A proline, flanked by a tyrosine and a glutamine, sits in a surface loop of our target, an HNH endonuclease from Bacteroidia. That loop and a second one form the site for a 94-residue helical minibinder. Every structure and binding outcome here is computed, not measured.

The target: MEFSDEKLLKIWEKATPVTGSNPKEWRKDYAGAWINFNQRGENGGKYGWEVDHRKPLSLNGGSELDNLDPLHWENNRTKGDDYPQWTTSITSKENENVKKTQSWPVSQK

The starting binder: DDDDEDSEEERRMREIVRKSGGSIAAFFARLYLAEKNHERQMRKARKRFIRALKNSDDPDKAILILISYLKQVAFLIKVFIENTIDIVVNYLAQ

Structure prediction before any mutation:
Amino acid sequence: MEFSDEKLLKIWEKATPVTGSNPKEWRKDYAGAWINFNQRGENGGKYGWEVDHRKPLSLNGGSELDNLDPLHWENNRTKGDDYPQWTTSITSKENENVKKTQSWPVSQK
Amino acid sequence: DDDDEDSEEERRMREIVRKSGGSIAAFFARLYLAEKNHERQMRKARKRFIRALKNSDDPDKAILILISYLKQVAFLIKVFIENTIDIVVNYLAQ
Repeated sequence: MEFSDEKLLKIWEKATPVTGSNPKEWRKDYAGAWINFNQRGENGGKYGWEVDHRKPLSLNGGSELDNLDPLHWENNRTKGDDYPQWTTSITSKENENVKKTQSWPVSQK
Repeated sequence: DDDDEDSEEERRMREIVRKSGGSIAAFFARLYLAEKNHERQMRKARKRFIRALKNSDDPDKAILILISYLKQVAFLIKVFIENTIDIVVNYLAQ
């Protein structure tokens, strides 16, 4: 799916900046996985990511900014079209992406 | 986990949605995918419920676990109905 450069930047800015890293190039998705701005669409790359519809297109999820997340490609693959609960498979330890299964949304006490 | 993997039919349906999103074929594909998603959501909720019961031998805790499960099931059914209505409404409005 194509987005204007302006919208793509707004989506990227939803990813978490990391102190000490250039936030125009490096951020973490909400699962904690490192992503690199210039590796968008590079499935199979270490830091590849995609724009994910939180509520998926298959369930008629819209393309408004609130429904769009920058998501590491492996996390996107693990999430699939699951809604309203899903899992992800990648987070990070310091400067490395590592495997870790996490469930979303986070459970309340 | 086999319950969480897409079937070949699900992959075919997603392709139809991607290629021809406003078509009647895409409409039925979305309904099928909504049903399959609901099934996956229900299976995950049931697995969590069974696991919670296995980790508890206190009857009072079992009742709280059951109440929590029933709330989750009600929420999942609500979401499925909303998704299905949204798919129908959007198709008719195009």

One target loop carries D81, D82, Y83, P84 and Q85, and the other K55, L57, S58, L59 and N60. Each round makes substitutions in the incumbent, the best binder so far, beginning with the starting design.

## Round 1: Q41V, N83V, N90Y

Q: Binder Q41, in helix 2, packs against target Y83, P84 and Q85 and hydrogen-bonds to the backbone of Y83 and Q85. In helix 3, N83 hydrogen-bonds to target K55, and N90 grazes N60. Do Q41V, N83V and N90Y improve or worsen predicted binding?

A: Neither; they look neutral, and the incumbent stays. V41 packs on target D82, V83 on L59 and Y83, and Y90 on N60. New packing may offset the lost hydrogen bonds, which include one from binder R30 to target L57.

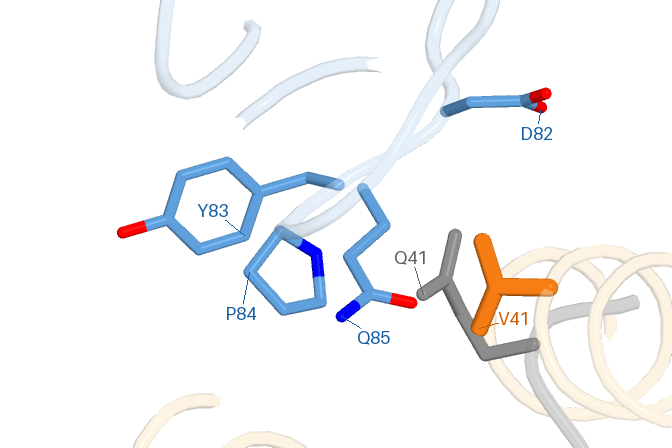
Q41V beside target D82, Y83, P84 and Q85, with the old side chain gray, the new one orange and the target's residues blue. Here and below, any dashes link polar atoms that lie close in one sampled model; the description keeps to bonds found in a majority of the models.

## Round 2: R40I, Q41H, F75L

Q: Binder R40 forms a salt bridge with target D82, Q41 holds the same loop, and F75 rests on P84. Do R40I, Q41H and F75L give better predicted affinity than the incumbent has?

A: No, far poorer, with no reliable binding pose. Three contacts with one loop change together, so none can be singled out.

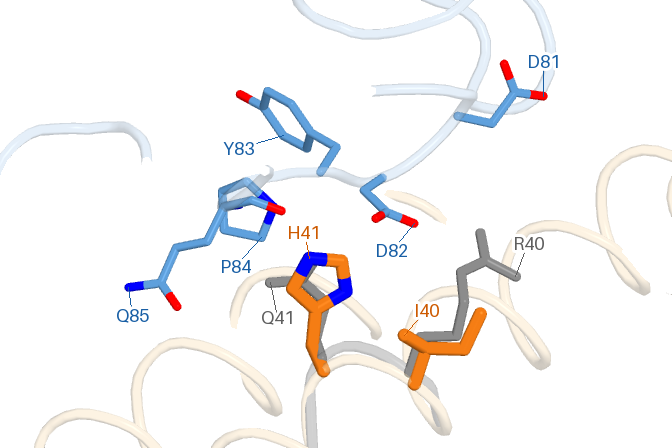
Q41H and R40I, overlaid on the earlier design's pose, near target D81 through Q85.

## Round 3: Q41S, N90P

Q: Binder Q41 reaches the target's backbone, while N90 only brushes target N60. Do Q41S and N90P reduce predicted binding?

A: Yes, sharply, and the model cannot place the binder with confidence. Serine may be too short to reach the loop, and proline may disrupt helix 3.

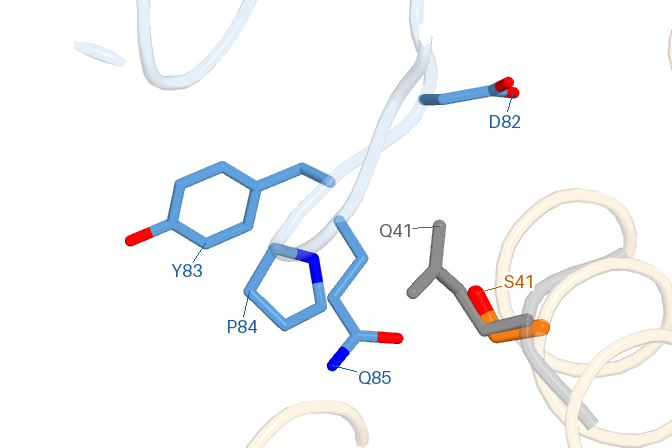
Q41S, overlaid on the earlier design's pose, near target D82 through Q85.

## Round 4: K44R

Q: Binder K44, in helix 2, forms a salt bridge with target D82. Does the K44R variant gain or lose predicted affinity?

A: Neither; affinity is conserved in the model, and lysine stays. Arginine makes the same bridge, as suits another long, positive side chain.

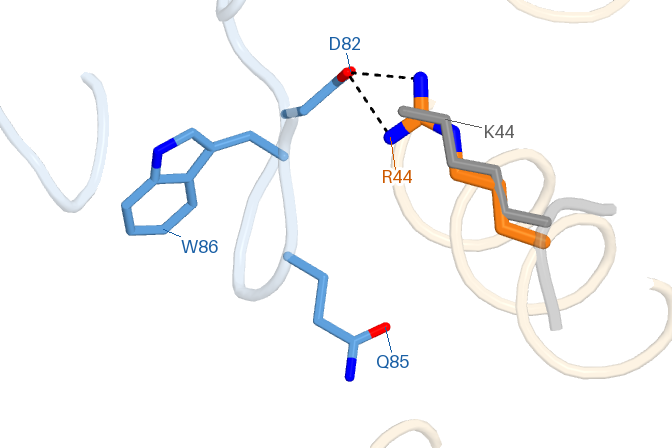
K44R with target D82, Q85 and W86.

## Round 5: N83T

Q: Binder N83 hydrogen-bonds to target K55. Does N83T compromise predicted binding?

A: It doesn't; it strengthens it greatly, and this variant becomes the incumbent. T83 keeps the hydrogen bond and adds packing against target K55 and L59. Binder N37 also gains contact with L59, while L33 eases off S58. Threonine probably suits this spot because it offers a hydroxyl to the lysine and a methyl to the greasy surface beside it.

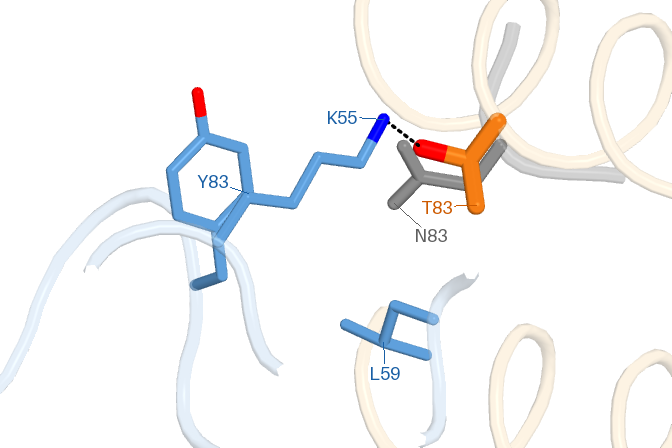
N83T with target K55, L59 and Y83.

## Round 6: T83S

Q: Binder T83 hydrogen-bonds to target K55 and packs on K55 and L59. What happens to predicted binding if we go with T83S?

A: It gets much weaker, so threonine stays. Serine keeps the hydrogen bond but loses the packing. The two differ by just a methyl group, which suggests that this small nonpolar contact matters a great deal.

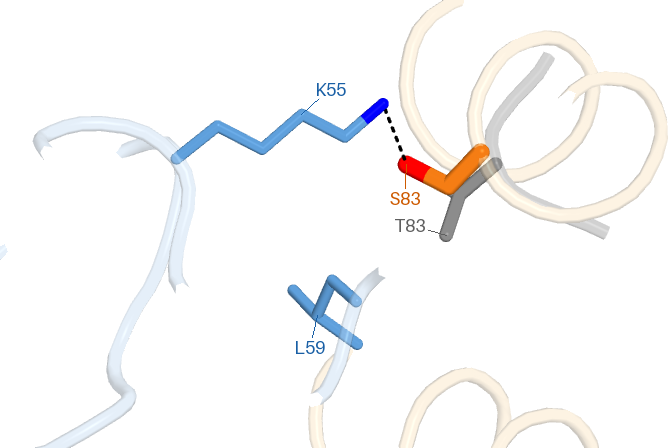
T83S with target K55 and L59.

## Round 7: R30L, Q41F

Q: In the incumbent, binder R30 only skims target L57, S58 and N60, while Q41 bonds to the backbone of Y83 and Q85. Do R30L and Q41F improve or worsen predicted binding?

A: They worsen it greatly, leaving no trustworthy pose. Neither new side chain can hydrogen-bond, and phenylalanine may crowd the loop, but their effects cannot be separated.

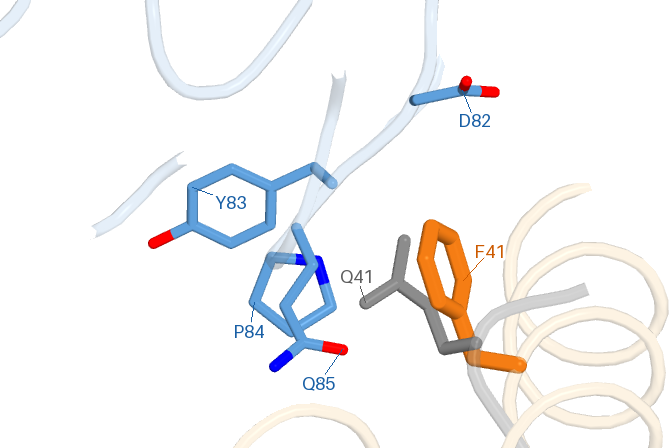
Q41F near target D82, Y83, P84 and Q85.

## Round 8: I65L

Q: Binder I65, in helix 3, makes no steady contact with the target. Does I65L give better predicted affinity than the incumbent has?

A: No, about equal, and it is not kept. Leucine makes no steady contact either, so this mild swap probably leaves the interface alone.

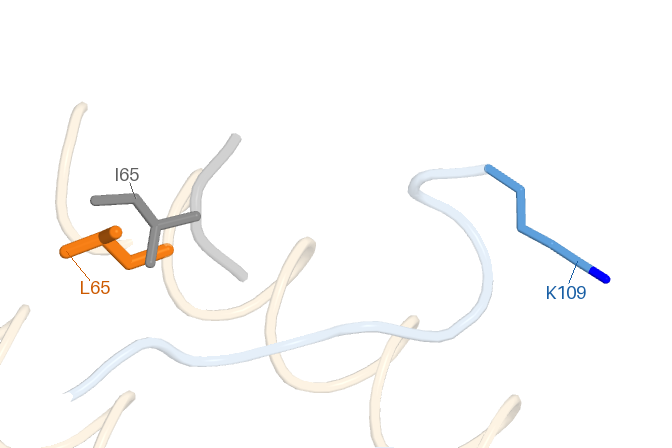
I65L with target K109.

## Round 9: R14N, Q41L, I87T

Q: Binder R14, in helix 1, grazes target D81, I87 grazes N60, and Q41 lies against Y83, P84 and Q85. Do R14N, Q41L and I87T reduce predicted binding?

A: Yes, severely, and no convincing pose emerges. Losing the glutamine's hydrogen bonds is one possible cause. Yet the round 1 variant tolerates valine there, and Q41 is never changed alone, so the case is circumstantial.

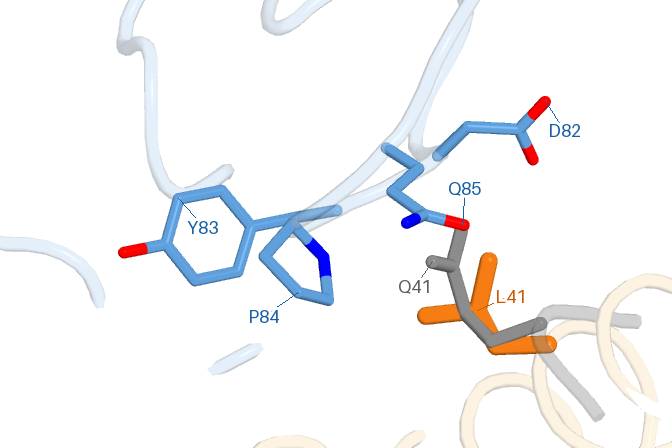
Q41L near target D82, Y83, P84 and Q85.

## Round 10: R14Y, N37Q

Q: Binder R14 sits at the edge of target D81. N37, in helix 2, touches both target loops, packing on L59 and hydrogen-bonding to the backbone of Y83. Does the variant with R14Y and N37Q gain or lose predicted affinity?

A: It loses a great deal, and its pose is uncertain. Glutamine's extra carbon may push the amide out of position, though the tyrosine could also be responsible.

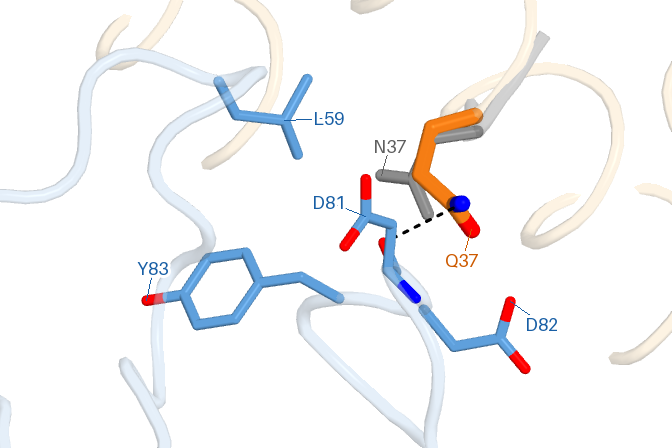
N37Q near target L59, D81, D82 and Y83.

## Round 11: R14I

Q: Binder R14 makes only a glancing contact with target D81. Does R14I on its own compromise predicted binding?

A: No, binding is intact in the model, though no better, so arginine stays. Isoleucine just brushes target S58 and D81. The arginine apparently contributes little.

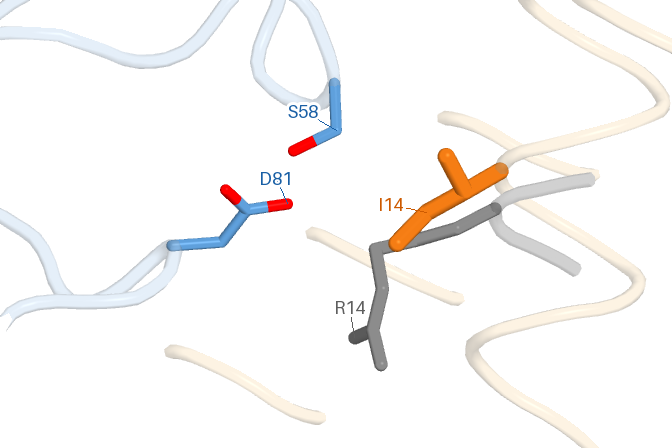
R14I with target S58 and D81.

## Round 12: T83W

Q: Binder T83 nestles against target K55 and L59, hydrogen-bonding to the lysine. What happens to predicted binding if we go with T83W?

A: It gets far weaker, and the model finds no dependable pose. Tryptophan lacks the hydroxyl and is probably too large for a space that threonine fits.

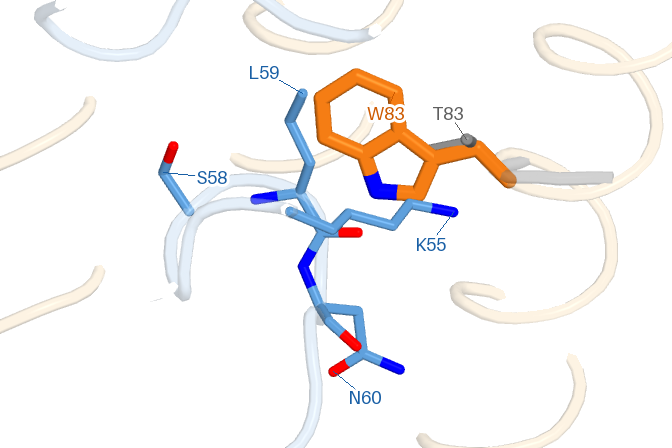
T83W, overlaid on the earlier design's pose, near target K55, S58, L59 and N60.

## Round 13: R14K, R30Q, L64D

Q: Binder R14 grazes target D81, R30 grazes L57, S58 and N60, and L64 has no steady target contact. Do R14K, R30Q and L64D improve or worsen predicted binding?

A: They improve it, and all three enter the incumbent. K14 packs on target D81 and forms a salt bridge with it, Q30 hydrogen-bonds to the backbone of L57, and D64 stays off the interface. Two loose contacts become specific ones, a plausible source of the gain, although no substitution can be credited individually.

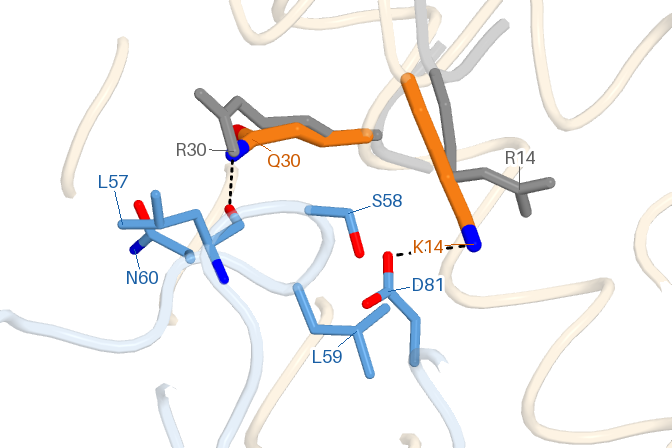
R30Q and R14K with target L57 through N60 and D81.

## Round 14: Q72S

Q: Binder Q72, in helix 3, hydrogen-bonds to target Q85. Does Q72S give better predicted affinity than the incumbent has?

A: No, about equal, and glutamine stays. Serine loses steady contact with the target, so that bond seems to be worth little, perhaps because water can replace it.

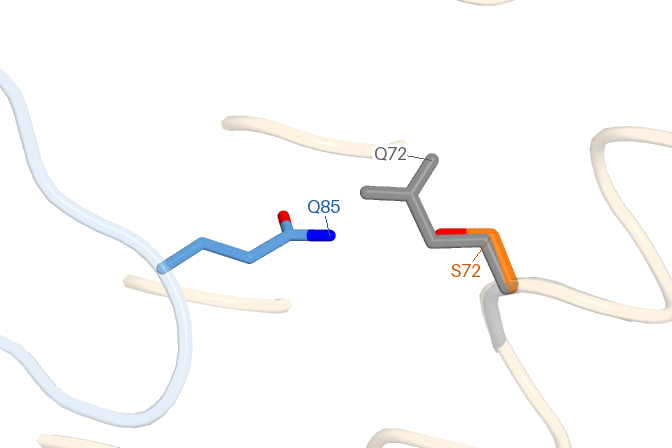
Q72S with target Q85.

## Round 15: K44Q

Q: Binder K44 shares target D82 with R40, each forming a salt bridge. Does K44Q reduce predicted binding?

A: No, binding holds in the model, and the incumbent is unchanged. Glutamine makes no steady target contact. With lysine, arginine and glutamine all tolerated, this bridge looks dispensable, possibly because R40 already pairs with the aspartate.

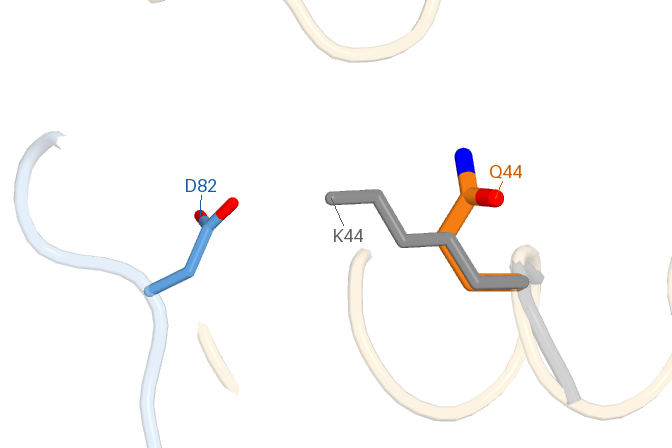
K44Q with target D82.

## Round 16: R40E, F75R

Q: Binder R40 bridges to target D82, and F75 packs on P84. Does the variant with R40E and F75R gain or lose predicted affinity?

A: It loses affinity in the prediction and is dropped. E40 has no steady target contact, while R75 still lies against P84. A negative charge may be unwelcome near the aspartate, and arginine may cover proline less well than an aromatic ring does; either could explain the loss.

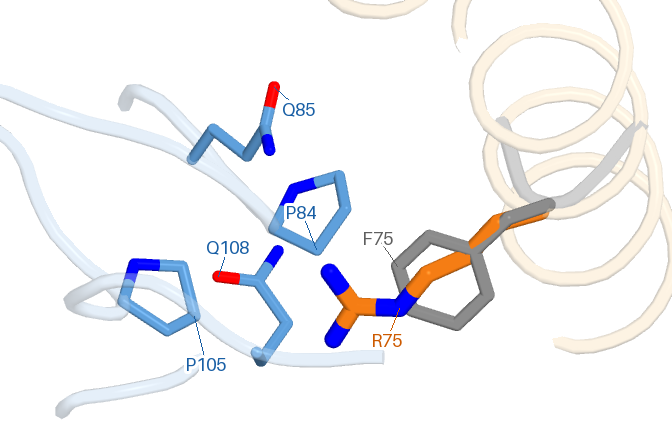
F75R with target P84, Q85, P105 and Q108.

## Round 17: Q30E

Q: Binder Q30 hydrogen-bonds to the backbone of target L57. Does Q30E compromise predicted binding?

A: Yes, badly, with no credible pose remaining. Glutamate has nearly the same shape as glutamine but is negative and normally cannot donate a hydrogen bond. It probably cannot satisfy a backbone carbonyl and may be repelled by one.

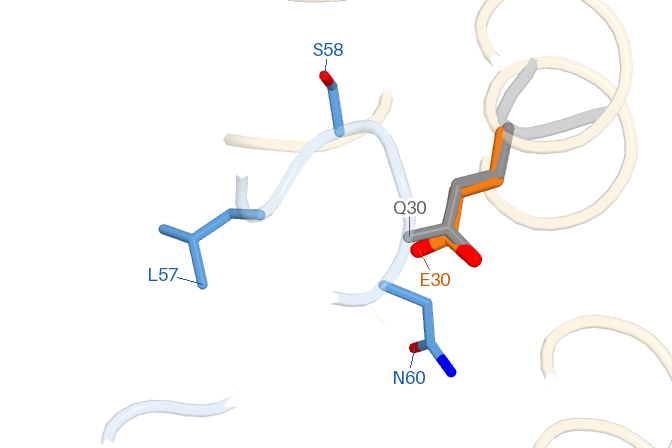
Q30E, overlaid on the earlier design's pose, near target L57, S58 and N60.

## Round 18: A52Q, V79A

Q: Binder A52, in helix 2, has no steady target contact, and V79, in helix 3, packs on target Y83 and P84. What happens to predicted binding if we go with A52Q and V79A?

A: It improves, and both join the incumbent. Q52 stays off the interface, and A79 packs only on P84, but binder Q72, F75 and L76 all gain packing on target Q85. The smaller side chain may let helix 3 settle closer to the loop, though a contribution from Q52 cannot be excluded.

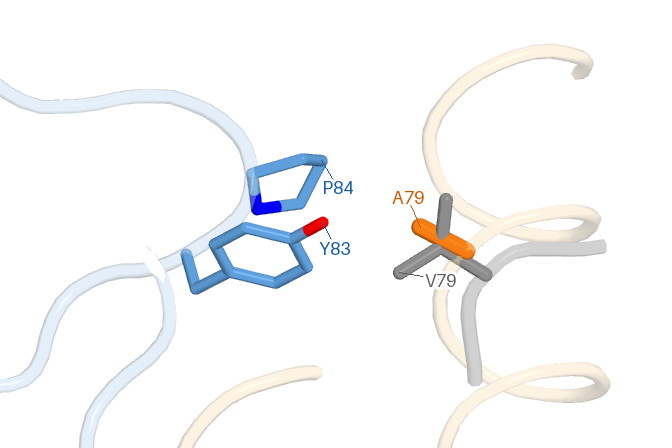
V79A with target Y83 and P84.

## Round 19: L33K, A79K

Q: Binder L33 lightly touches target S58 and L59, and A79 sits on P84. Do L33K and A79K improve or worsen predicted binding?

A: They worsen it greatly and are discarded. The lysines touch the same residues as their predecessors, but binder K14 loses its packing and salt bridge with target D81, and Q72 no longer packs on Q85. Added bulk or charge at either position may shift the binder.

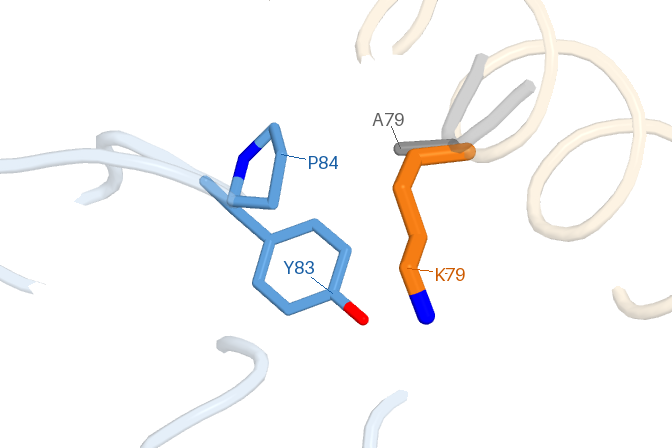
A79K with target Y83 and P84.

## What this target wants

The best design is the round 18 incumbent, which carries R14K, R30Q, A52Q, L64D, V79A and N83T. It is predicted to bind far better than the starting design, with a confidently modelled interface.

Its sequence: DDDDEDSEEERRMKEIVRKSGGSIAAFFAQLYLAEKNHERQMRKARKRFIRQLKNSDDPDKAIDILISYLKQVAFLIKAFIETTIDIVVNYLAQ

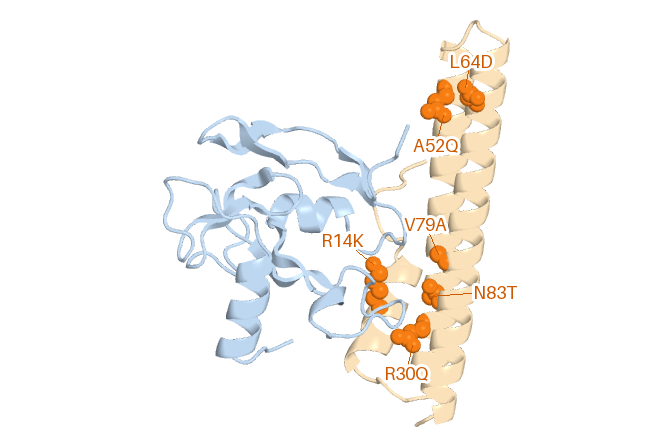
The final complex, with the target pale blue, the binder pale orange and the side chains that differ from the start as orange spheres.

The predictions most clearly favor threonine at binder position 83, where a compact side chain both hydrogen-bonds to target K55 and packs on L59. Nearby, binder D86 bridges to K55, and I87 and N90 pack on N60.

Along helix 2, they favor neutral amides that reach the target's backbone: Q30 to L57, N37 to Y83 and Q41 to Q85. The evidence is direct for Q30, while the other two are only changed in combinations.

Around target P84 and Q85, the favored surface is nonpolar, with binder F75, L76 and a small residue at 79. Opposite target D81 and D82, the best design has positive charges at 14 and 40. Positions 44, 65 and 72 tolerate the changes tried.

The predictions argue against serine or tryptophan at binder position 83 and glutamate at 30. More tentatively, since these substitutions come in groups, they disfavor a negative charge at 40, lysine at 33 or 79, proline in helix 3, and casual replacement of N37 or Q41.